# Shaping a nanobody against a glyoxalase

The target is a glyoxalase from Pseudomonadota.

Target sequence: MEQNIRHAANWFEIPVQDLPRAQRFYETLLGHPLRLEQLGAYSLAVFPSDAAGAGGCLLHGGETPAPSTQGTLVYLNAMPSLDTVVARVEAAGGKVSMPRVDLPGDLGCFAHVLDTEGNRIGLHALA

Starting nanobody, numbered sequentially along the chain: EVQLVESGGGLVQAGGSLRLSCVASGITFGGHPAAWYRQPPGNERDWVATILGGRTDYADSVKGRFTVSRDNAKNTLYLQMNSLEPEDTATYYCWDLKHNIWGQGTLVTVSS

This is the structural model for those sequences.
């Protein structure tokens, strides 16, 4: 029987200080809505994902860590085009901290950005 | 087909305990957030407890009496309810945050 390990991660959380501001940034950047949820002391904006895929959220409240450039770097899905997403970063209120880097073979390309909250976020696409 | 199925409800006297189970099929609970809600007769659905990563949070009315937990090997979310009071009478629902789906509910009746 094959091990049922399909993803290296099951869930990710991006800490935010101002959830409405962060939601606008990521919705503008990625071009799709996030779903708002309230769970006790926690407020969440949930990224869309397939049922089988890894998912994640913006997280505010409760015992949420402060936003930082010092934490784990999450690479968000910038398909179909990294350049299209990167071009939206500054208009959305963020900054490009590392511009496009091409990867060898068919591995695509990535960039790093700063969000409105002070997090460093990766972006990856195959083109 | 994606489903959440609650079980373990029933009639219990005040001061008693029940353990609710919510079994997922067609999805894996994994590490993403899940919650228990309840709907008292004739009232709105109220949040009861959340499990979010390794963290838990509870409505003030149930703190110290209820415990939410998850067993990923069994793909099951649990709610341990102790020191039950008549005000805990409700239909209890589990909810999966990632997929935004609800179970059918399980009725808990606490008699005085």
């Amino acid at each position: 029987m094959e091990q049922n390990i399909r993803h290296a991660a099951n869930w990710f959380e991006i800490p935010v200080q101002d959830l409405p501001r962060a939601q606008r940034f990521y919705e503008t950047l990625l071009g799709h809505p996030l779903r708002l949820e309230q769970l006790g002391a926690y407020s969440l904006a949930v990224f869309p994902s397939d049922a089988a895929g890894a998912g994640g959220c913006l997280l505010h409240g409760g015992e949420t860590p402060a936003p930082s450039t010092q934490g784990t770097l999450v690479y968000l899905n910038a398909m179909p085009s990294l350049d299209t997403v990167v071009a939206r970063v500054e208009a959305a209120g963020g900054k490009v901290s590392m511009p496009r880097v091409d990867l060898p073979g068919d591995l695509g390309c990535f960039a790093h950005v700063l969000d409105t909250e002070g997090n460093r976020i990766g972006l990856h696409a195959l083109a | 087909e994606v489903q959440l199925v609650e079980s373990g409800g029933g009639l219990v006297q005040a001061g008693g305990s029940l353990r609710l189970s919510c079994v997922a099929s067609g999805i894996t609970f994994g590490g993403h957030p899940a919650a228990w809600y309840r709907q008292p007769p004739g009232n709105e659905r109220d949040w009861v407890a959340t499990i979010l990563g390794g963290r838990t949070d509870y409505a003030d009315s149930v703190k110290g009496r209820f415990t939410v937990s998850r067993d990923n090997a069994k793909n099951t979310l649990y709610l341990q309810m102790n020191s039950l009071e008549p005000e805990d009478t409700a239909t209890y629902y589990c909810w999966d945050l990632k997929h935004n789906i609800w179970g059918q509910g399980t009725l808990v009746t606490v008699s005085s």

All structures and binding outcomes here are computed predictions, not measurements.

## The CDR3 and CDR2 loops

Problem 1. The starting nanobody is the first parent. Its Leu97 rests against target Trp11, Glu37, Leu39 and Val46, while its Lys98 and His99 hydrogen-bond to the backbone of target Ala51. What follows from mutating leucine 97 to glutamate, lysine 98 to tyrosine and histidine 99 to tyrosine?

Solution. Computed binding goes down sharply, and the parent stays. No reliable complex emerges, but a carboxylate plausibly suits neither the hydrophobic patch nor nearby target Glu37.

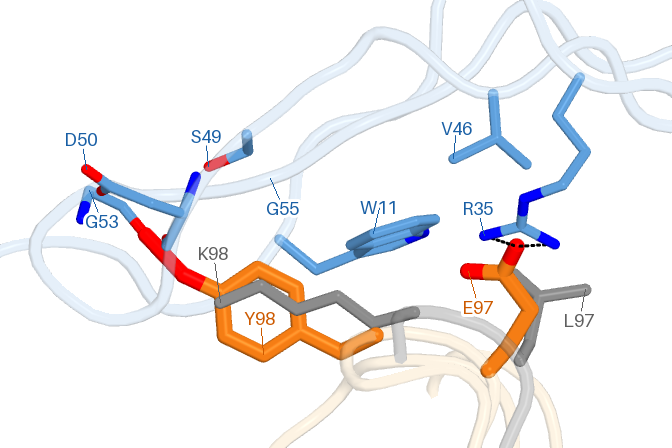
Leucine 97 to glutamate and lysine 98 to tyrosine (old side chains gray, new orange), with target Trp11, Arg35 and Val46 (blue). The close-ups each come from a single predicted structure, whose polar contacts are dashed; the text goes by what most predictions agree on, which may be fewer bonds.

Problem 2. Binder Ala35 grazes target Leu39, and binder Leu52 sits against target Tyr42, Leu44 and Leu59. How do alanine 35 to leucine and leucine 52 to phenylalanine fare?

Solution. The design ranks far lower and is dropped. Leu35 reaches target Leu39, but binder Trp47 and Trp95 lose it, and Phe52 keeps only target Tyr42. The added bulk may disturb existing packing.

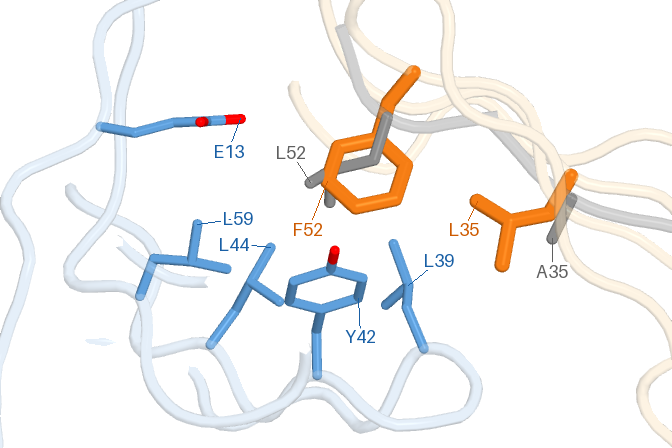
Alanine 35 to leucine and leucine 52 to phenylalanine, with target Leu39, Tyr42 and Leu44.

Problem 3. Near Leu52, binder Arg55 forms a salt bridge with target Glu13, while binder Lys98 leans on target Trp11. What about leucine 52 to tyrosine, arginine 55 to phenylalanine and lysine 98 to tyrosine?

Solution. This step is expected to hurt greatly, so the parent stands. The binder's placement is uncertain, though phenylalanine cannot supply that salt bridge.

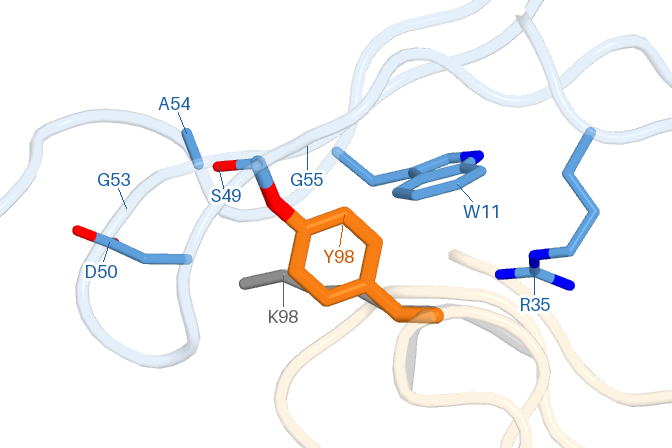
Lysine 98 to tyrosine, with target Trp11, Arg35 and Gly53.

Problem 4. Binder Leu97 covers the hydrophobic patch, His99 meets target Ala51, and Asn100 touches target Arg35. What comes of leucine 97 to valine, histidine 99 to glutamine and asparagine 100 to glycine?

Solution. Predicted affinity increases, and this design becomes the parent. Val97 keeps target Leu39 and a backbone hydrogen bond to target Arg35. New hydrogen bonds join binder Gln99 and Lys98 to the target backbone at Ser49 and Asp50, and binder Trp95 to target Glu37. These may outweigh the reduced packing, though no single mutation can be credited.

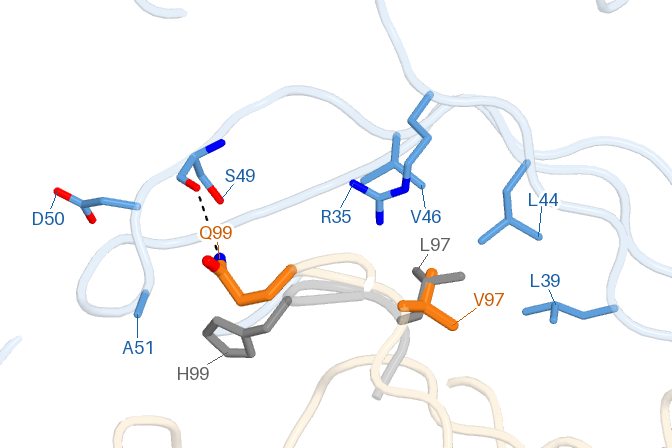
Leucine 97 to valine and histidine 99 to glutamine, with target Arg35, Leu39 and Ser49.

## Around target Trp11, Glu13 and Tyr42

Problem 5. Binder Pro33 lies on target Trp11, Ala35 skims target Leu39, and Leu52 touches target Tyr42. How do proline 33 to asparagine, alanine 35 to valine and leucine 52 to glycine compare?

Solution. They rank far below the parent, which stays. Asn33 and Val35 meet target Leu39, but Gly52 holds nothing. Lost packing on the two target aromatics is a likely cost.

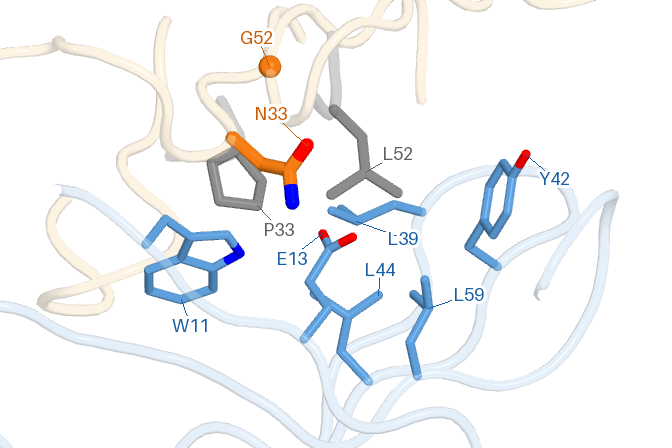
Proline 33 to asparagine and leucine 52 to glycine, with target Trp11, Leu39 and Tyr42.

Problem 6. Binder Arg55 pairs with target Glu13, and Asp57 hydrogen-bonds to the backbone of target Ala41. What do arginine 55 to histidine and aspartate 57 to tyrosine do?

Solution. They are predicted to impair binding severely and are discarded. Tyr57 packs against and hydrogen-bonds to target Tyr42, which apparently cannot replace the two original polar links.

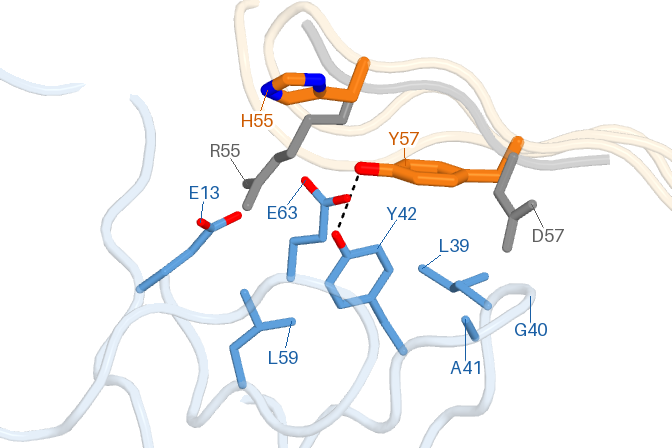
Arginine 55 to histidine and aspartate 57 to tyrosine, with target Glu13, Ala41 and Tyr42.

Problem 7. The parent has those same links, and its Gly26 brushes target Ala51. What happens with glycine 26 to proline, arginine 55 to leucine and aspartate 57 to phenylalanine?

Solution. Predicted affinity decreases steeply, and the parent remains. There is no dependable structure, but neither nonpolar CDR2 side chain could recreate the polar links.

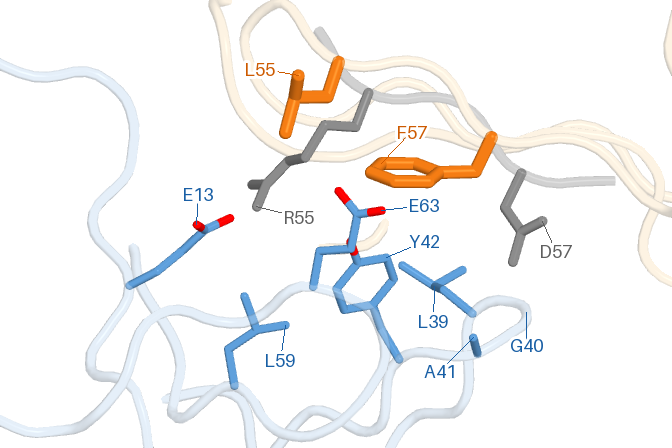
Arginine 55 to leucine and aspartate 57 to phenylalanine, with target Glu13, Ala41 and Tyr42.

Problem 8. Binder Pro33 and Arg55 engage target Trp11 and Glu13, respectively. What of proline 33 to isoleucine with arginine 55 to tryptophan?

Solution. The pair ranks much lower and is set aside. Ile33 shifts to target Leu39 and Leu44, and Trp55 lies against target Tyr42. Extra hydrophobic contact seems a poor trade for the original partners.

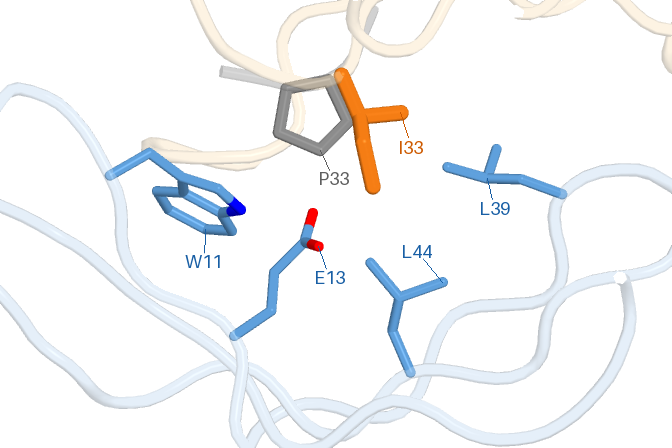
Proline 33 to isoleucine, with target Trp11, Leu39 and Leu44.

## Target Trp11 and the Glu37 strand

Problem 9. Binder Pro33 touches target Trp11, while Trp95 packs against and hydrogen-bonds to target Glu37. How do proline 33 to methionine and tryptophan 95 to lysine fare?

Solution. Computed binding is about level, so the parent is kept. Met33 retains target Trp11 and adds Leu44. Lys95 forms a salt bridge with target Glu37, but repulsion from nearby target Arg35 may offset it.

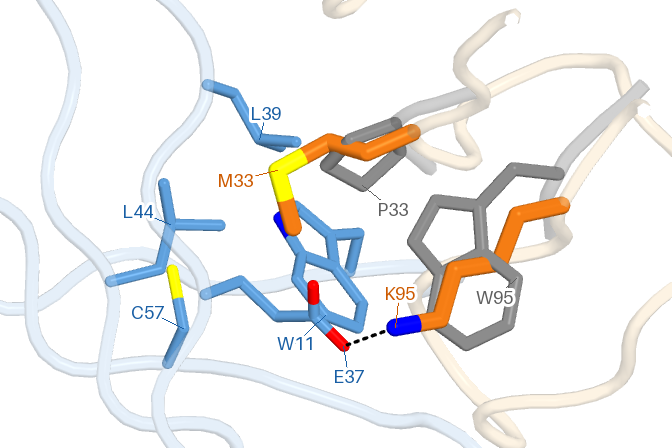
Proline 33 to methionine and tryptophan 95 to lysine, with target Trp11, Glu37 and Leu44.

Problem 10. Binder Gly31 skims target Asn10 and Trp11, while Pro33 and Asp57 hold target Trp11 and Ala41. What follows from glycine 31 to aspartate, proline 33 to serine and aspartate 57 to glycine?

Solution. The step is expected to hurt badly and is dropped. Asp31 gains nothing, Ser33 scarcely reaches target Trp11, and Gly57 has no partner. The smaller residues probably give up useful contacts.

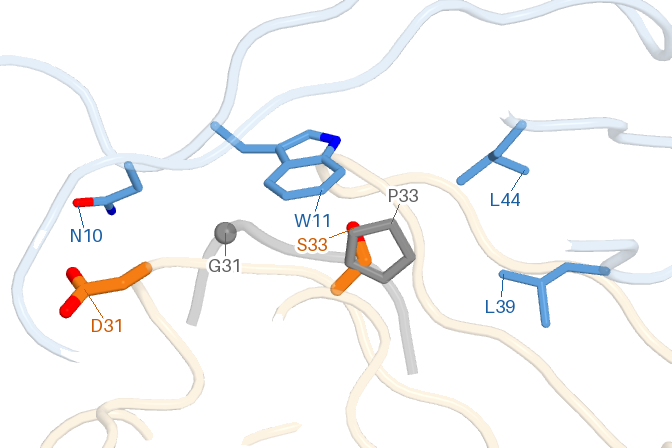
Glycine 31 to aspartate and proline 33 to serine, with target Asn10 and Trp11.

Problem 11. Binder Pro33, Leu52 and Asp57 meet target Trp11, Tyr42 and Ala41, respectively. What about proline 33 to phenylalanine, leucine 52 to phenylalanine and aspartate 57 to serine?

Solution. Computed binding goes far down, leaving the parent in place. Phe33 moves to target Leu39 and Leu44, Phe52 to target Glu13, and Ser57 disengages. All three lose their original partners, a likely cause.

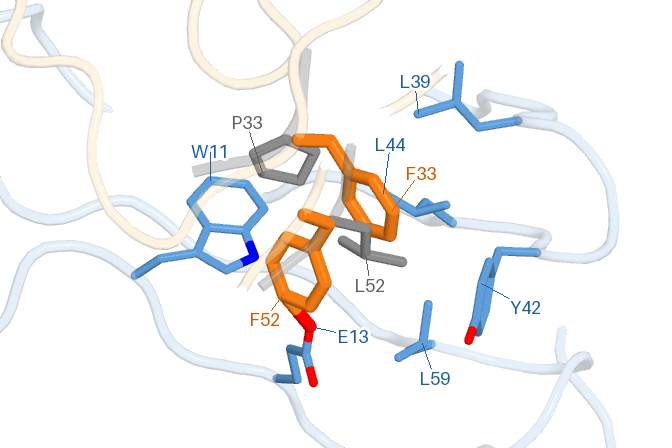
Proline 33 and leucine 52 to phenylalanine, with target Trp11, Glu13 and Leu39.

Problem 12. Binder Thr50 contacts target Leu39, and Trp95 hydrogen-bonds to target Glu37. What do threonine 50 to serine and tryptophan 95 to phenylalanine do?

Solution. Together they are predicted to improve binding, giving a new parent. Both keep their packing partners, and binder Tyr37 gains a hydrogen bond to the backbone of target Gln38, although those from binder positions 57 and 95 disappear. Smaller side chains may let this strand settle closer.

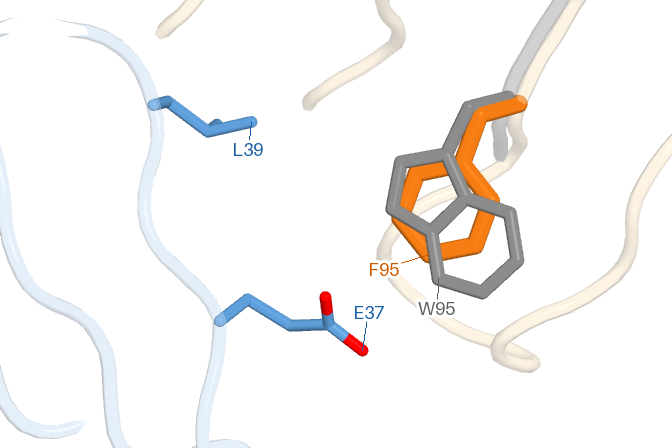
Tryptophan 95 to phenylalanine, with target Glu37 and Leu39.

## CDR1 and CDR2 near target Glu13

Problem 13. Binder Leu52 now touches target Tyr42 and Leu44, Arg55 engages target Glu13 and Tyr42, and Gln99 bonds to target Ser49. How do leucine 52 to tyrosine, arginine 55 to leucine and glutamine 99 to asparagine compare?

Solution. The design ranks far lower and is discarded. None of the new residues makes firm contact, so the lost salt bridge, hydrogen bonds and packing may all contribute.

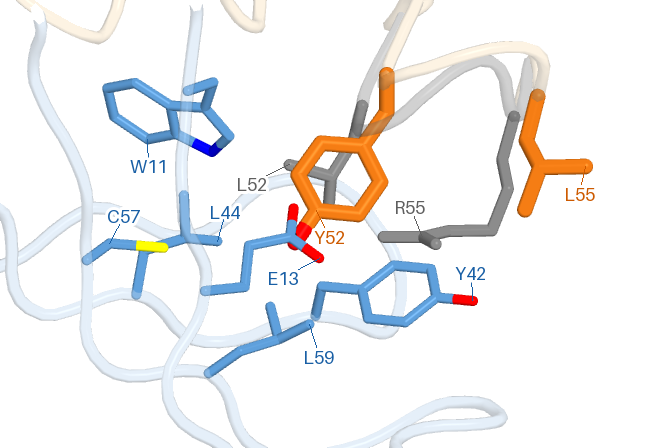
Leucine 52 to tyrosine and arginine 55 to leucine, with target Glu13, Tyr42 and Leu44.

Problem 14. Binder Pro33 rests on target Trp11, and Gly53 hardly reaches target Glu13. What comes of proline 33 to tyrosine and glycine 53 to lysine?

Solution. Predicted affinity decreases, and the parent stays. Both new residues touch target Trp11, and Tyr33 adds packing and a hydrogen bond to target Glu13. Binder His32 and Ser50 lose their packing, but the contacts do not clearly explain the result.

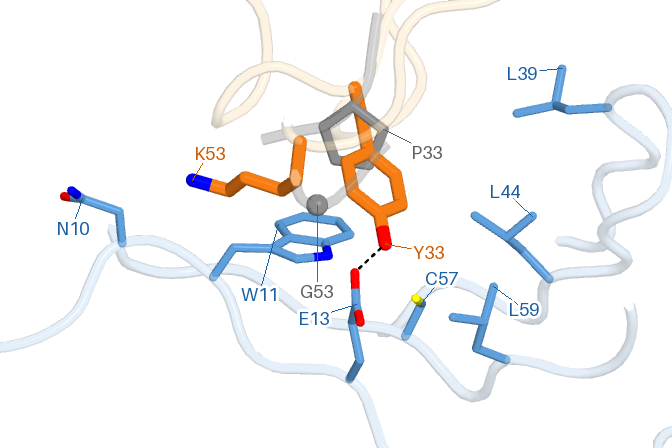
Proline 33 to tyrosine and glycine 53 to lysine, with target Trp11, Glu13 and Leu44.

Problem 15. Binder Gly31 grazes target Asn10, Pro33 meets target Trp11, and Leu52 covers target Tyr42 and Leu44. What of glycine 31 to threonine, proline 33 to tyrosine and leucine 52 to lysine?

Solution. They are predicted to impair binding greatly and are not kept. Thr31 and Tyr33 add packing, and Lys52 forms a salt bridge with target Glu13. These gains perhaps cannot replace leucine's hydrophobic fit.

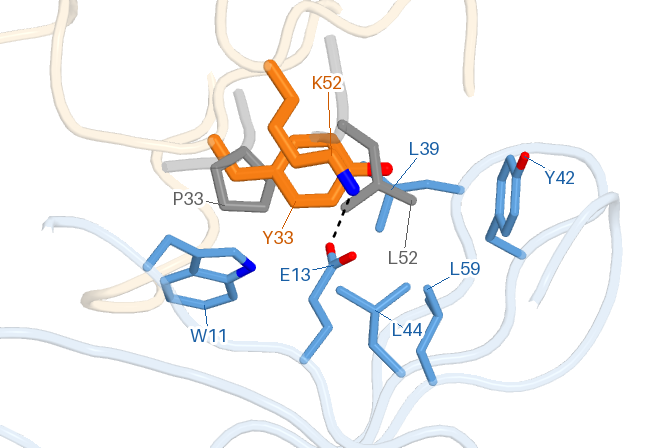
Proline 33 to tyrosine and leucine 52 to lysine, with target Trp11, Glu13 and Tyr42.

## CDR3 and the interface rim

Problem 16. Binder Gly31 brushes target Asn10 and Trp11, while Gln99 bonds to the backbone of target Ser49. What happens with glycine 31 to serine and glutamine 99 to leucine?

Solution. Predicted affinity hardly changes, and the parent is retained. Ser31 stays peripheral. Leu99 lies against target Asp50 and Ala51, possibly balancing the lost hydrogen bond.

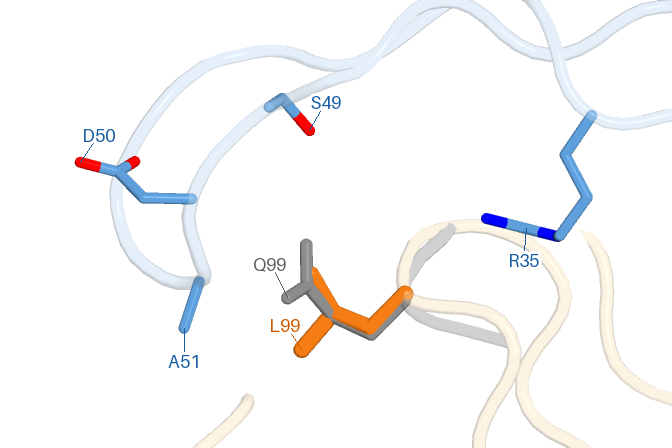
Glutamine 99 to leucine, with target Ser49, Asp50 and Ala51.

Problem 17. Binder Gly30 and Asp57 only skim target Asn10 and Tyr42, while Val97 holds target Arg35 and Leu39. How do glycine 30 to aspartate, aspartate 57 to serine and valine 97 to phenylalanine fare?

Solution. Computed binding goes down sharply, so the parent stands. Asp30 reaches target Asn10 and Phe97 adds target Glu37, while binder Lys98 loses its bond to target Asp50. These modest shifts leave the large drop unexplained.

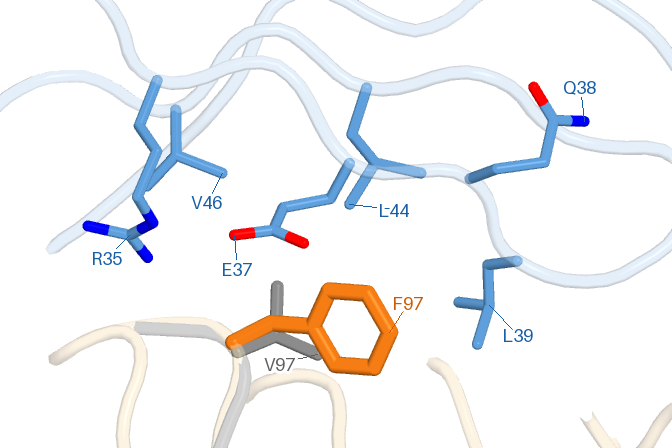
Valine 97 to phenylalanine, with target Arg35, Glu37 and Leu39.

## The whole interface

The highest-ranked design carries the mutations of steps 4 and 12, giving Ser50, Phe95, Val97, Gln99 and Gly100.

Final sequence: EVQLVESGGGLVQAGGSLRLSCVASGITFGGHPAAWYRQPPGNERDWVASILGGRTDYADSVKGRFTVSRDNAKNTLYLQMNSLEPEDTATYYCFDVKQGIWGQGTLVTVSS

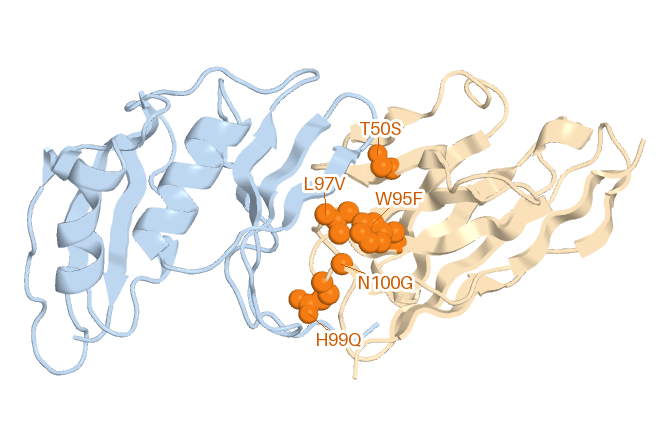
The final complex, with the target pale blue, the binder pale orange and mutated side chains as orange spheres.

The predictions favor arginine at binder position 55 opposite target Glu13, leucine at 52 against target Tyr42 and Leu44, and aspartate at 57. Every step replacing one of these ranks far lower, though always alongside other mutations. They also favor covering target Trp11 with binder Pro33 and Lys98, the latter also bonding to the target's loop backbone.

Along target Glu37 to Leu39, the preferred binder combination is compact: Ser50, Phe95 and Val97, beside framework Tyr37 and Trp47. Binder position 99 appears to accept glutamine or leucine. The predictions discourage an acid at 97, aromatic rings at 52, 55 or 98, and trading established polar links for bulk.